The target is a T9SS type A sorting domain-containing protein from Chitinophagaceae, possibly just one domain of it.

Target sequence: MINEVLVNPDPFTNAFTLEINCNQNLHAIVRLINAEDRIVKLFSWYLLKGANITSIEDISSTVGGKCRLDVINQDGTLLHTIDVTQSN

The binder is an antibody Fv, starting from: VH: EVQLVESGGGVVQPGRSLRLSCAASGFTFSDSVMHWVRQAPGKGPEWVAVILLDNSNKHSADSVKGRFTISRDNSFNTLYLQMNSLGPEDTAVYYCARLLFPTRRDDDGGIRLFWGQGTLVTVSS VL: QSVLTQPPSVSGAPGQRVTISCTGSSSNIGAGWRVHWYQQLPGRAPKLLIFDNNKRASGVPDRFSGSKSGTSASLAITGLQTEDEAYYYCQSYGDTFETLVFGGGTKVTVL

Predicted structure:
């Protein structure tokens, strides 16, 4: 389903490029949780087979640290989770 | 305990406005997608509007577009529905609802709603 | 008009099985969105009965069951009892989680 999830840059300051490589078309829900355990980005994305690329911008945090990026499918299954780091 | 308490319903004349409130407690409100849903007498529920994490990401059903505005105050854990130009077709019980997402891979629940108990709006001359 | 289609009514005698269909389309149930069912007693708010297609909410007897196939879902009540007389609604999502879709409701009558 999900072959690969890439974030650039990592660490990031307030934005990054998100790439999701998948082997089939699927409805995804992307969730970004900051180092304070707060959800700061949440959106739906219809992924096409192959590479899918978008920008995640305006990511605010009062502290830097480890963030979590989740990819959830439309039936609520958590397909993929990666840690990404936010610079102070 | 998770609670959603709607208020602001009542009897109003056609053409008037009304503002509904939904007080949230027992969860992190600012992390939650929120909906308004209404149910007219003798009918099934109808989706009214959604708001994501802030006031910049929201939209409403075609039946209320331009007349109803969903909004939120994350400082006061409160969801709102501003209803303008009300007509008899807007008579319904109005519910706020929190959309729940799974937190971990071992979460046995999917994407689902948690509902309040509703507030009645009657539009009548 | 409701987005999901349910029969307006079904009936059965005590002890019998009844089923309620919920027909959607390729843009909701057929796209893989899960189906939830609510029971609504007269004068009461809807109460969650089945979630995620086939999981019973807390306190719901095992004579209630749900299923989903293709663009449709079904609620079954076995061992029908007089207290099961109520309205039943299905619910799913539209193109994304940002749009809720509902059935028009089915009245279950116990004969």
């Amino acid at each position: 389903m999900i072959n690969e999830v890439l974030v650039n840059p990592d660490p990031f300051t307030n934005a990054f490029t998100l790439e999701i490589n998948c082997n089939q078309n699927l409805h995804a829900i992307v969730r970004l949780i900051n180092a304070e355990d707060r959800i700061v980005k949440l959106f739906s994305w219809y992924l096409l087979k192959g590479a899918n690329i978008t920008s995640i911008e305006d990511i605010s945090s009062t502290v830097g640290g480890k963030c979590r990026l989740d990819v959830i499918n439309q039936d609520g299954t958590l397909l993929h989770t990666i840690d990404v780091t936010q610079s102070n | 305990e998770v609670q959603l308490v709607e208020s602001g319903g009542g009897v109003v004349q056609p053409g008037r406005s009304l503002r509904l409130s939904c007080a949230a407690s027992g969860f992190t409100f600012s992390d939650s997608v929120m909906h308004w849903v209404r149910q007219a007498p003798g009918k099934g529920p109808e989706w009214v509007a959604v708001i994501l994490l802030d006031n910049s990401n929201k939209h409403s059903a075609d039946s209320v577009k331009g007349r109803f505005t969903i909004s939120r105050d994350n400082s006061f854990n409160t969801l709102y529905l501003q209803m303008n130009s009300l007509g008899p077709e807007d008579t319904a019980v109005y519910y706020c609802a929190r959309l729940l997402f799974p937190t971990r891979r071992d979460d046995d629940g999917g994407i689902r709603l948690f509902w309040g108990q509703g507030t009645l709006v009657t539009v009548s001359s | 008009q409701s987005v999901l289609t349910q029969p307006p009514s079904v009936s059965g005698a005590p002890g019998q099985r009844v089923t309620i269909s919920c027909t959607g389309s390729s843009s909701n149930i057929g796209a893989g969105w899960r189906v939830h069912w609510y029971q609504q007693l007269p004068g009461r708010a809807p109460k969650l009965l089945i979630f995620d297609n086939n999981k019973r909410a807390s306190g719901v007897p095992d004579r209630f069951s749900g299923s989903k196939s293709g663009t449709s879902a079904s609620l079954a009540i076995t061992g029908l009892q007089t207290e099961d007389e109520a309205y039943y609604y299905c619910q799913s999502y539209g193109d994304t989680f940002e749009t809720l879709v509902f059935g028009g409701g089915t009245k279950v009558t116990v004969l």

The site spans strands carrying Ile29, Arg31, Leu42 and Ile72, and loops at Asp37 to Ile39 and around Gln74. Numbering is sequential along each chain. Antibody residues are marked heavy or light, and unmarked residues are the target's. All structures and binding changes are computed, and none is confirmed by measurement.

The first variant combines heavy T28S, heavy L53D and light G32T. Heavy Thr28 grazes Arg38, heavy Leu53 packs against Ile39 and Leu42, and light Gly32 brushes Gln74 and Asp75. Judged against the starting design, its predicted hold is far looser. No reliable pose emerges. A carboxylate against hydrophobic side chains is a plausible cause, and the starting design stays.

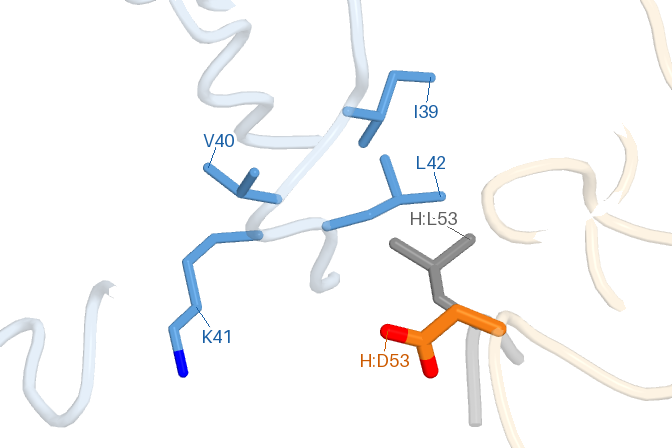
Heavy L53D near Ile39 and Leu42, with the old side chain gray, the new one orange and target residues blue. In every panel, a dashed line is a polar contact in that particular model; a bond that most other predictions lack is treated as absent in the text.

Next come heavy S30E, V33Y and R105Q. Heavy Ser30 hydrogen-bonds to Arg38, heavy Val33 grazes Leu42, and heavy Arg105 hydrogen-bonds to the backbone of Leu78 and Leu79. According to the prediction, the variant is much worse at holding the target. Its placement is uncertain; larger side chains at heavy 30 and 33 may crowd the interface.

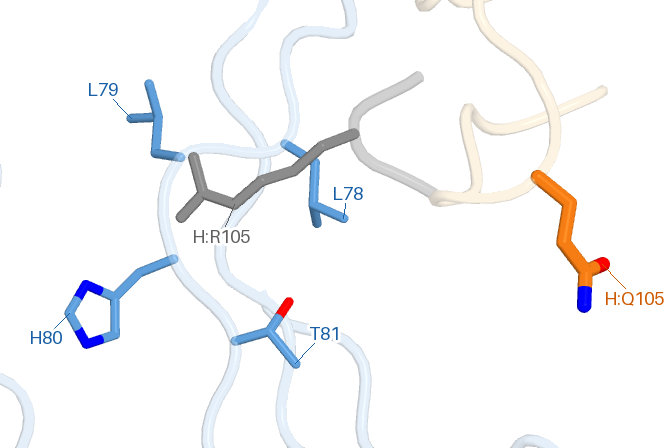
Heavy R105Q, overlaid on the earlier pose, near Leu78 to Thr81.

Heavy D31V is paired with light F97V. Heavy Asp31 forms a salt bridge with Arg38, hydrogen-bonds to the Ile39 backbone and packs against both, while light Phe97 lies against Ile29, Leu42 and Ser44. Binding probably deteriorates sharply. There is no dependable pose, perhaps because valine supplies neither aspartate's charge nor phenylalanine's broad surface.

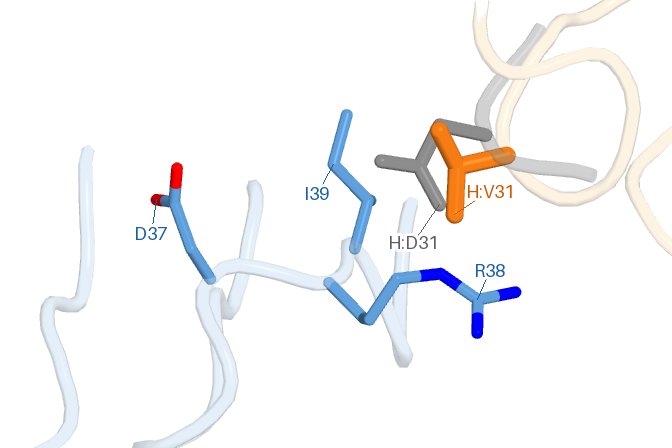
Heavy D31V, overlaid on the earlier pose, beside Asp37, Arg38 and Ile39.

Heavy S30T, D31L and P102G alter both heavy residues that bond to Arg38, plus a proline that rests on Gly76 and hydrogen-bonds through its backbone to Arg31. The variant is predicted to be strongly affinity-lowering. It cannot be placed reliably. Leucine cannot form the salt bridge, and glycine may loosen CDR-H3.

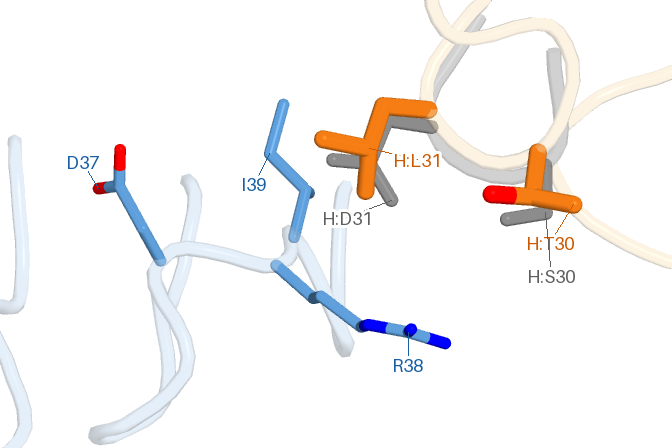
Heavy D31L and S30T beside Asp37, Arg38 and Ile39.

Heavy T103E and light G32H change peripheral positions: heavy Thr103 only grazes Arg31 and Arg68, and light Gly32 brushes Gln74 and Asp75. Against the starting design, the computed hold is firmer, and this becomes the best design so far. Both new residues remain marginal, so contacts do not explain the gain, though glutamate might be attracted to the nearby arginines.

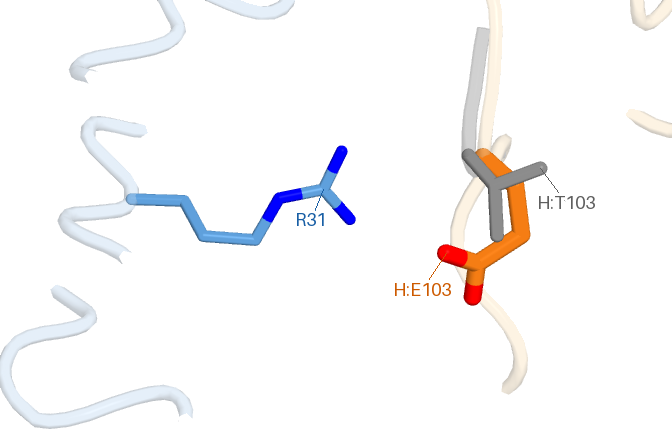
Heavy T103E near Arg31.

The next variant carries heavy D31G, heavy R104Y and light F97R. Heavy Asp31 holds Arg38 and Ile39, heavy Arg104 skims Leu78, and light Phe97 packs against Ile29. The prediction makes this binder far worse at holding the target. No credible pose results. Losing the salt bridge and putting a charge beside Ile29 could both contribute.

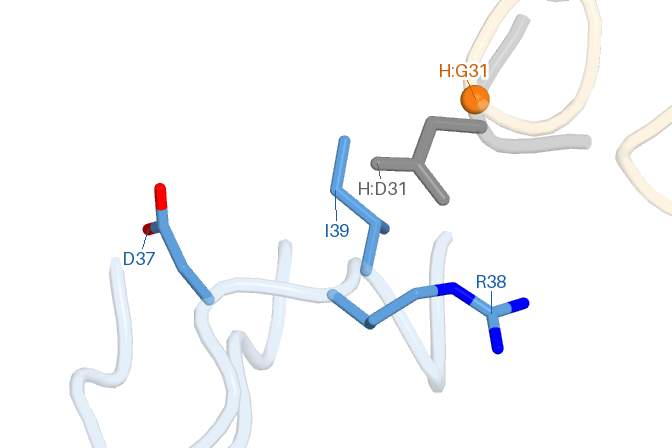
Heavy D31G, overlaid on the earlier pose, beside Asp37, Arg38 and Ile39.

Heavy T28W and E103Y replace a threonine with no steady contact and the glutamate skimming Arg31 and Arg68. Binding probably persists about unchanged, so neither mutation is kept here. Heavy Trp28 packs against Arg38, heavy Tyr103 hydrogen-bonds to Asp37 and through its backbone to Arg68, and heavy Leu53 reaches Lys41. These added contacts bring no clear predicted benefit.

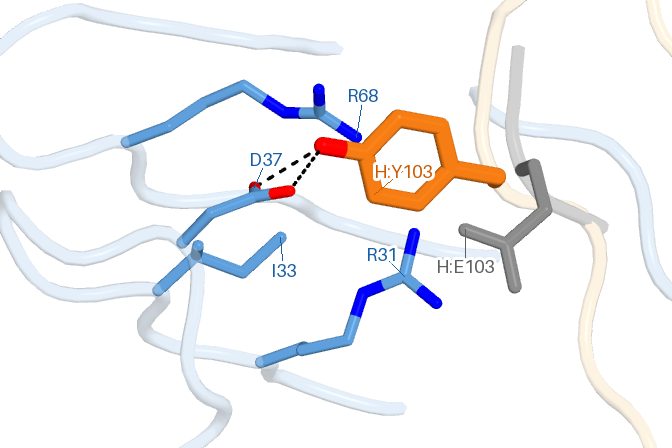
Heavy E103Y among Arg31, Ile33, Asp37 and Arg68.

Heavy T28W is then combined with heavy F101L, which replaces a ring lying on Ile29 and Leu42. The variant is predicted to be affinity-enhancing, and both mutations carry forward. Heavy Trp28 again meets Arg38 and heavy Leu53 meets Lys41, while heavy Leu101 packs against Leu42. Leucine may fit this hydrophobic patch more comfortably, although its effect is not isolated.

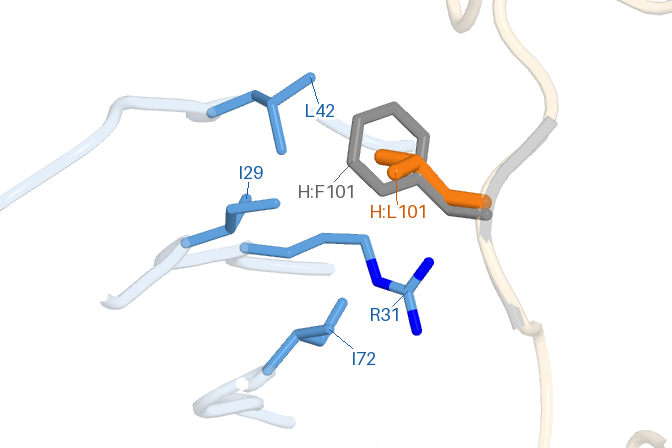
Heavy F101L among Ile29, Arg31, Leu42 and Ile72.

Heavy E103Y returns alongside light H32G and T96S. Heavy Glu103 grazes Arg31 and Arg68, light His32 brushes Gln74 and Asp75, and light Thr96 packs against Ser44. Judged against the best design so far, the modelled hold is firmer, and all three are kept. Heavy Tyr103 bonds to Asp37 and Arg68 as before and also packs against Arg68. Light Gly32 and Ser96 make only glancing contact, but heavy Leu101 gains Ile29, light Trp33 gains His27, and light Phe97 gains Phe43. The smaller light side chains may let their neighbours settle closer.

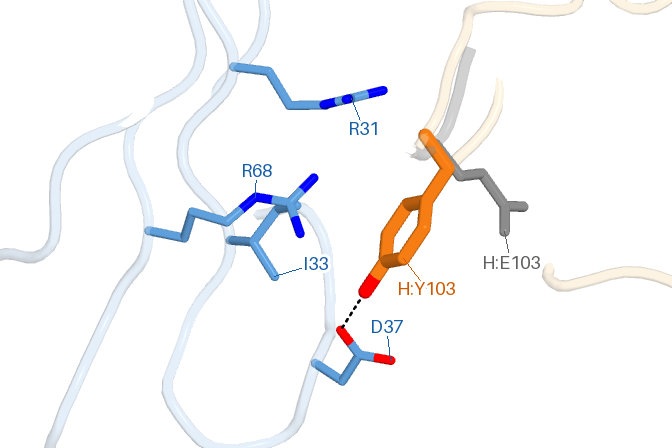
Heavy E103Y with Arg31, Ile33, Asp37 and Arg68.

Heavy D31L and light S96L put leucines in place of the aspartate gripping Arg38 and Ile39 and the serine grazing Ser44. According to the prediction, the binder becomes much worse at holding the target. The pose is unresolved, consistent with a need for the salt bridge, though light Leu96 may also be too bulky.

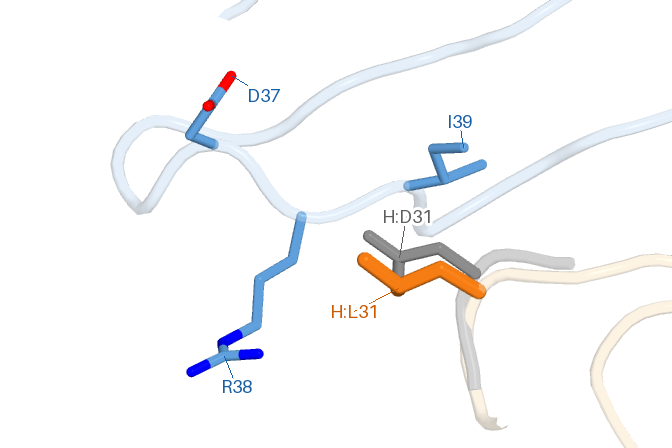
Heavy D31L beside Asp37, Arg38 and Ile39.

Heavy D31S and L101P change that same aspartate and the leucine resting on Ile29. Binding probably deteriorates greatly. No trustworthy pose is found. Serine is polar but uncharged, so it cannot replace the salt bridge, and proline at heavy 101 may distort the loop.

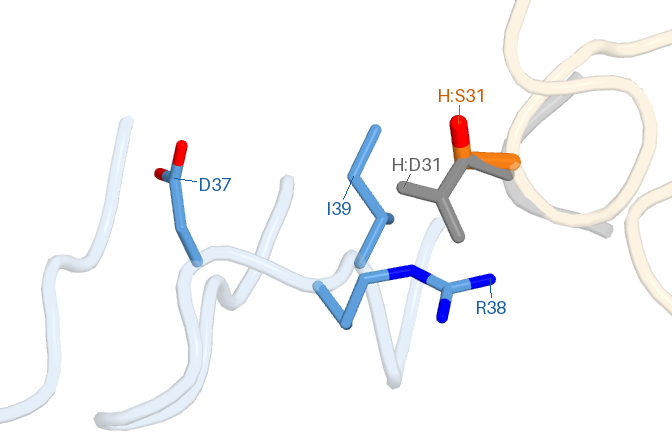
Heavy D31S, overlaid on the earlier pose, beside Asp37, Arg38 and Ile39.

Heavy W28D and light G32Q replace the tryptophan lying on Arg38 and the glycine brushing Gln74 and Asp75. The variant is predicted to be affinity-lowering and is set aside. Light Gln32 packs against and hydrogen-bonds to Gln74, but heavy Asp28 finds no steady partner, heavy Leu101 loses Ile29 and light Phe97 loses Phe43. The lost packing apparently outweighs the new bond.

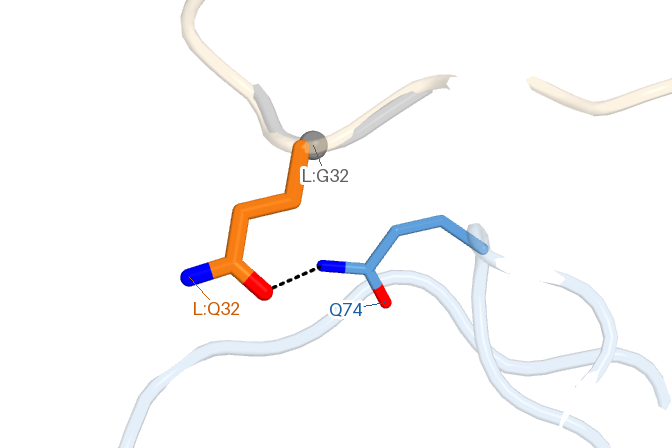
Light G32Q beside Gln74.

Heavy L53V, P102E and R105V follow. Heavy Leu53 covers Ile39, Lys41 and Leu42; heavy Pro102 bonds to Arg31 and packs against Ile72 and Gly76; heavy Arg105 lies on Leu78. Against the best design so far, the predicted hold is far looser. Heavy Val53 keeps its position's contacts and adds Val40, heavy Asp54 gains a salt bridge with Lys41, and heavy Tyr103 reaches Leu78. However, heavy Glu102 only skims Gly76, heavy Val105 has no steady contact, and the hydrogen bonds of heavy Ser30 and Tyr103 disappear. Removing the proline may unseat CDR-H3.

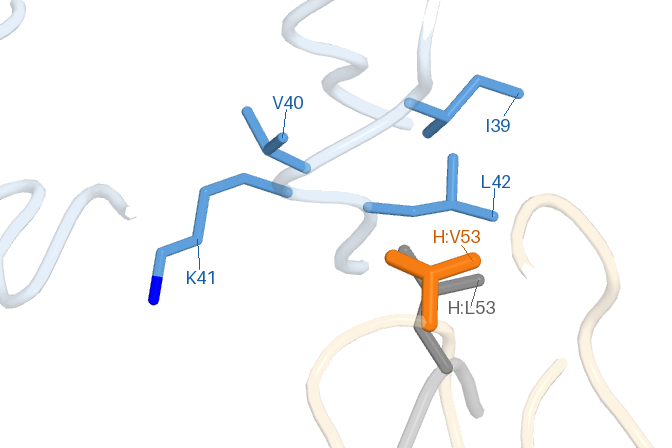
Heavy L53V against Ile39, Val40, Lys41 and Leu42.

Heavy L52W, L53I and R105P come next. Heavy Leu52 merely grazes Leu42, heavy Leu53 covers Ile39, Lys41 and Leu42, and heavy Arg105 lies on Leu78. The prediction makes this binder better at holding the target, and all three carry forward. Heavy Trp52 spreads across Ile29, Leu42, Phe43 and Ser44, heavy Ile53 preserves the leucine's contacts, and heavy Pro105 meets Thr81. Heavy Leu101 gains Ile72 and heavy Pro102 gains Leu78. Light Phe97 trades Phe43 and Ser44 for His27, and light Arg34 loses its hydrogen bond to the Asp75 backbone. The large indole plausibly fills underused space over the strands, though the credit cannot be separated.

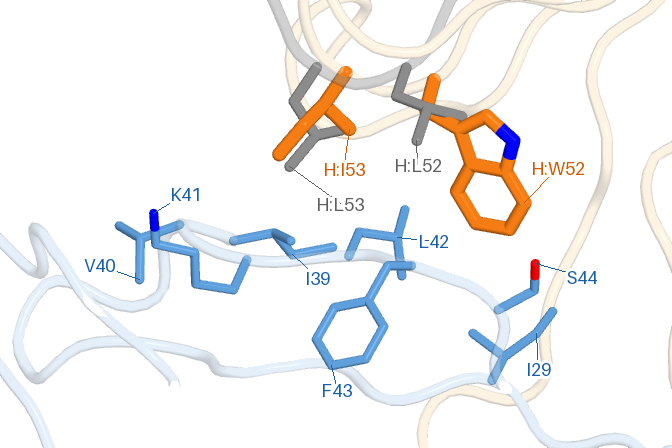
Heavy L53I and L52W near Ile29 and Ile39 to Ser44.

Heavy S30R, V33R and L101V replace the serine bonded to Arg38, the valine packed on Leu42, and the leucine touching Ile29, Leu42 and Ile72. Binding probably deteriorates steeply. No reliable pose remains. The new arginines may face repulsion from Arg38 and burial against Leu42, while valine has less reach than leucine.

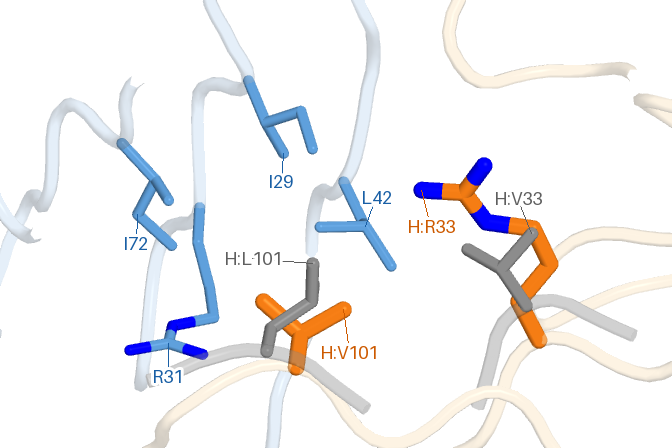
Heavy L101V and V33R near Ile29, Arg31, Leu42 and Ile72.

The best design overall carries heavy T28W, L52W, L53I, F101L, T103Y and R105P, with light T96S. Its interface is confidently modelled, and it is predicted to bind far better than the start.

Final sequence: VH: EVQLVESGGGVVQPGRSLRLSCAASGFWFSDSVMHWVRQAPGKGPEWVAVIWIDNSNKHSADSVKGRFTISRDNSFNTLYLQMNSLGPEDTAVYYCARLLLPYRPDDDGGIRLFWGQGTLVTVSS VL: QSVLTQPPSVSGAPGQRVTISCTGSSSNIGAGWRVHWYQQLPGRAPKLLIFDNNKRASGVPDRFSGSKSGTSASLAITGLQTEDEAYYYCQSYGDSFETLVFGGGTKVTVL

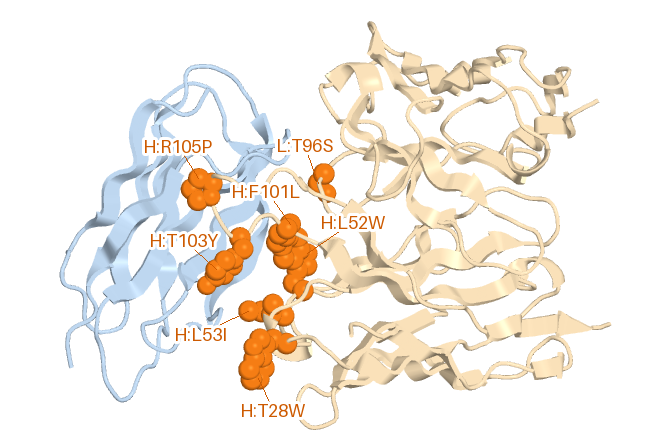
The final complex, with the target pale blue, the binder pale orange and side chains that differ from the start as orange spheres.

The predictions favor hydrophobic cover over Ile29, Ile39, Leu42 and Ile72, supplied by tryptophan at heavy 52, isoleucine or leucine at heavy 53, leucine at heavy 101, valine at heavy 33 and phenylalanine at light 97. Around that core they favor matched polar partners: heavy Asp31 and Ser30 for Arg38, heavy Tyr103 for Asp37 and Arg68, and light Arg34 for Asp75. Heavy Pro102 presents its backbone to Arg31, and light Ala31 and Trp33 meet Gln74. Heavy Trp28 is retained, but it is not among the final model's main contacts.

The predictions disfavor replacing heavy Asp31, Ser30 or Pro102, and placing charges against the hydrophobic core. Every such variant fares much worse, although each carries other mutations too. An extra hydrogen bond or salt bridge is not expected to help when it comes at the cost of established contacts.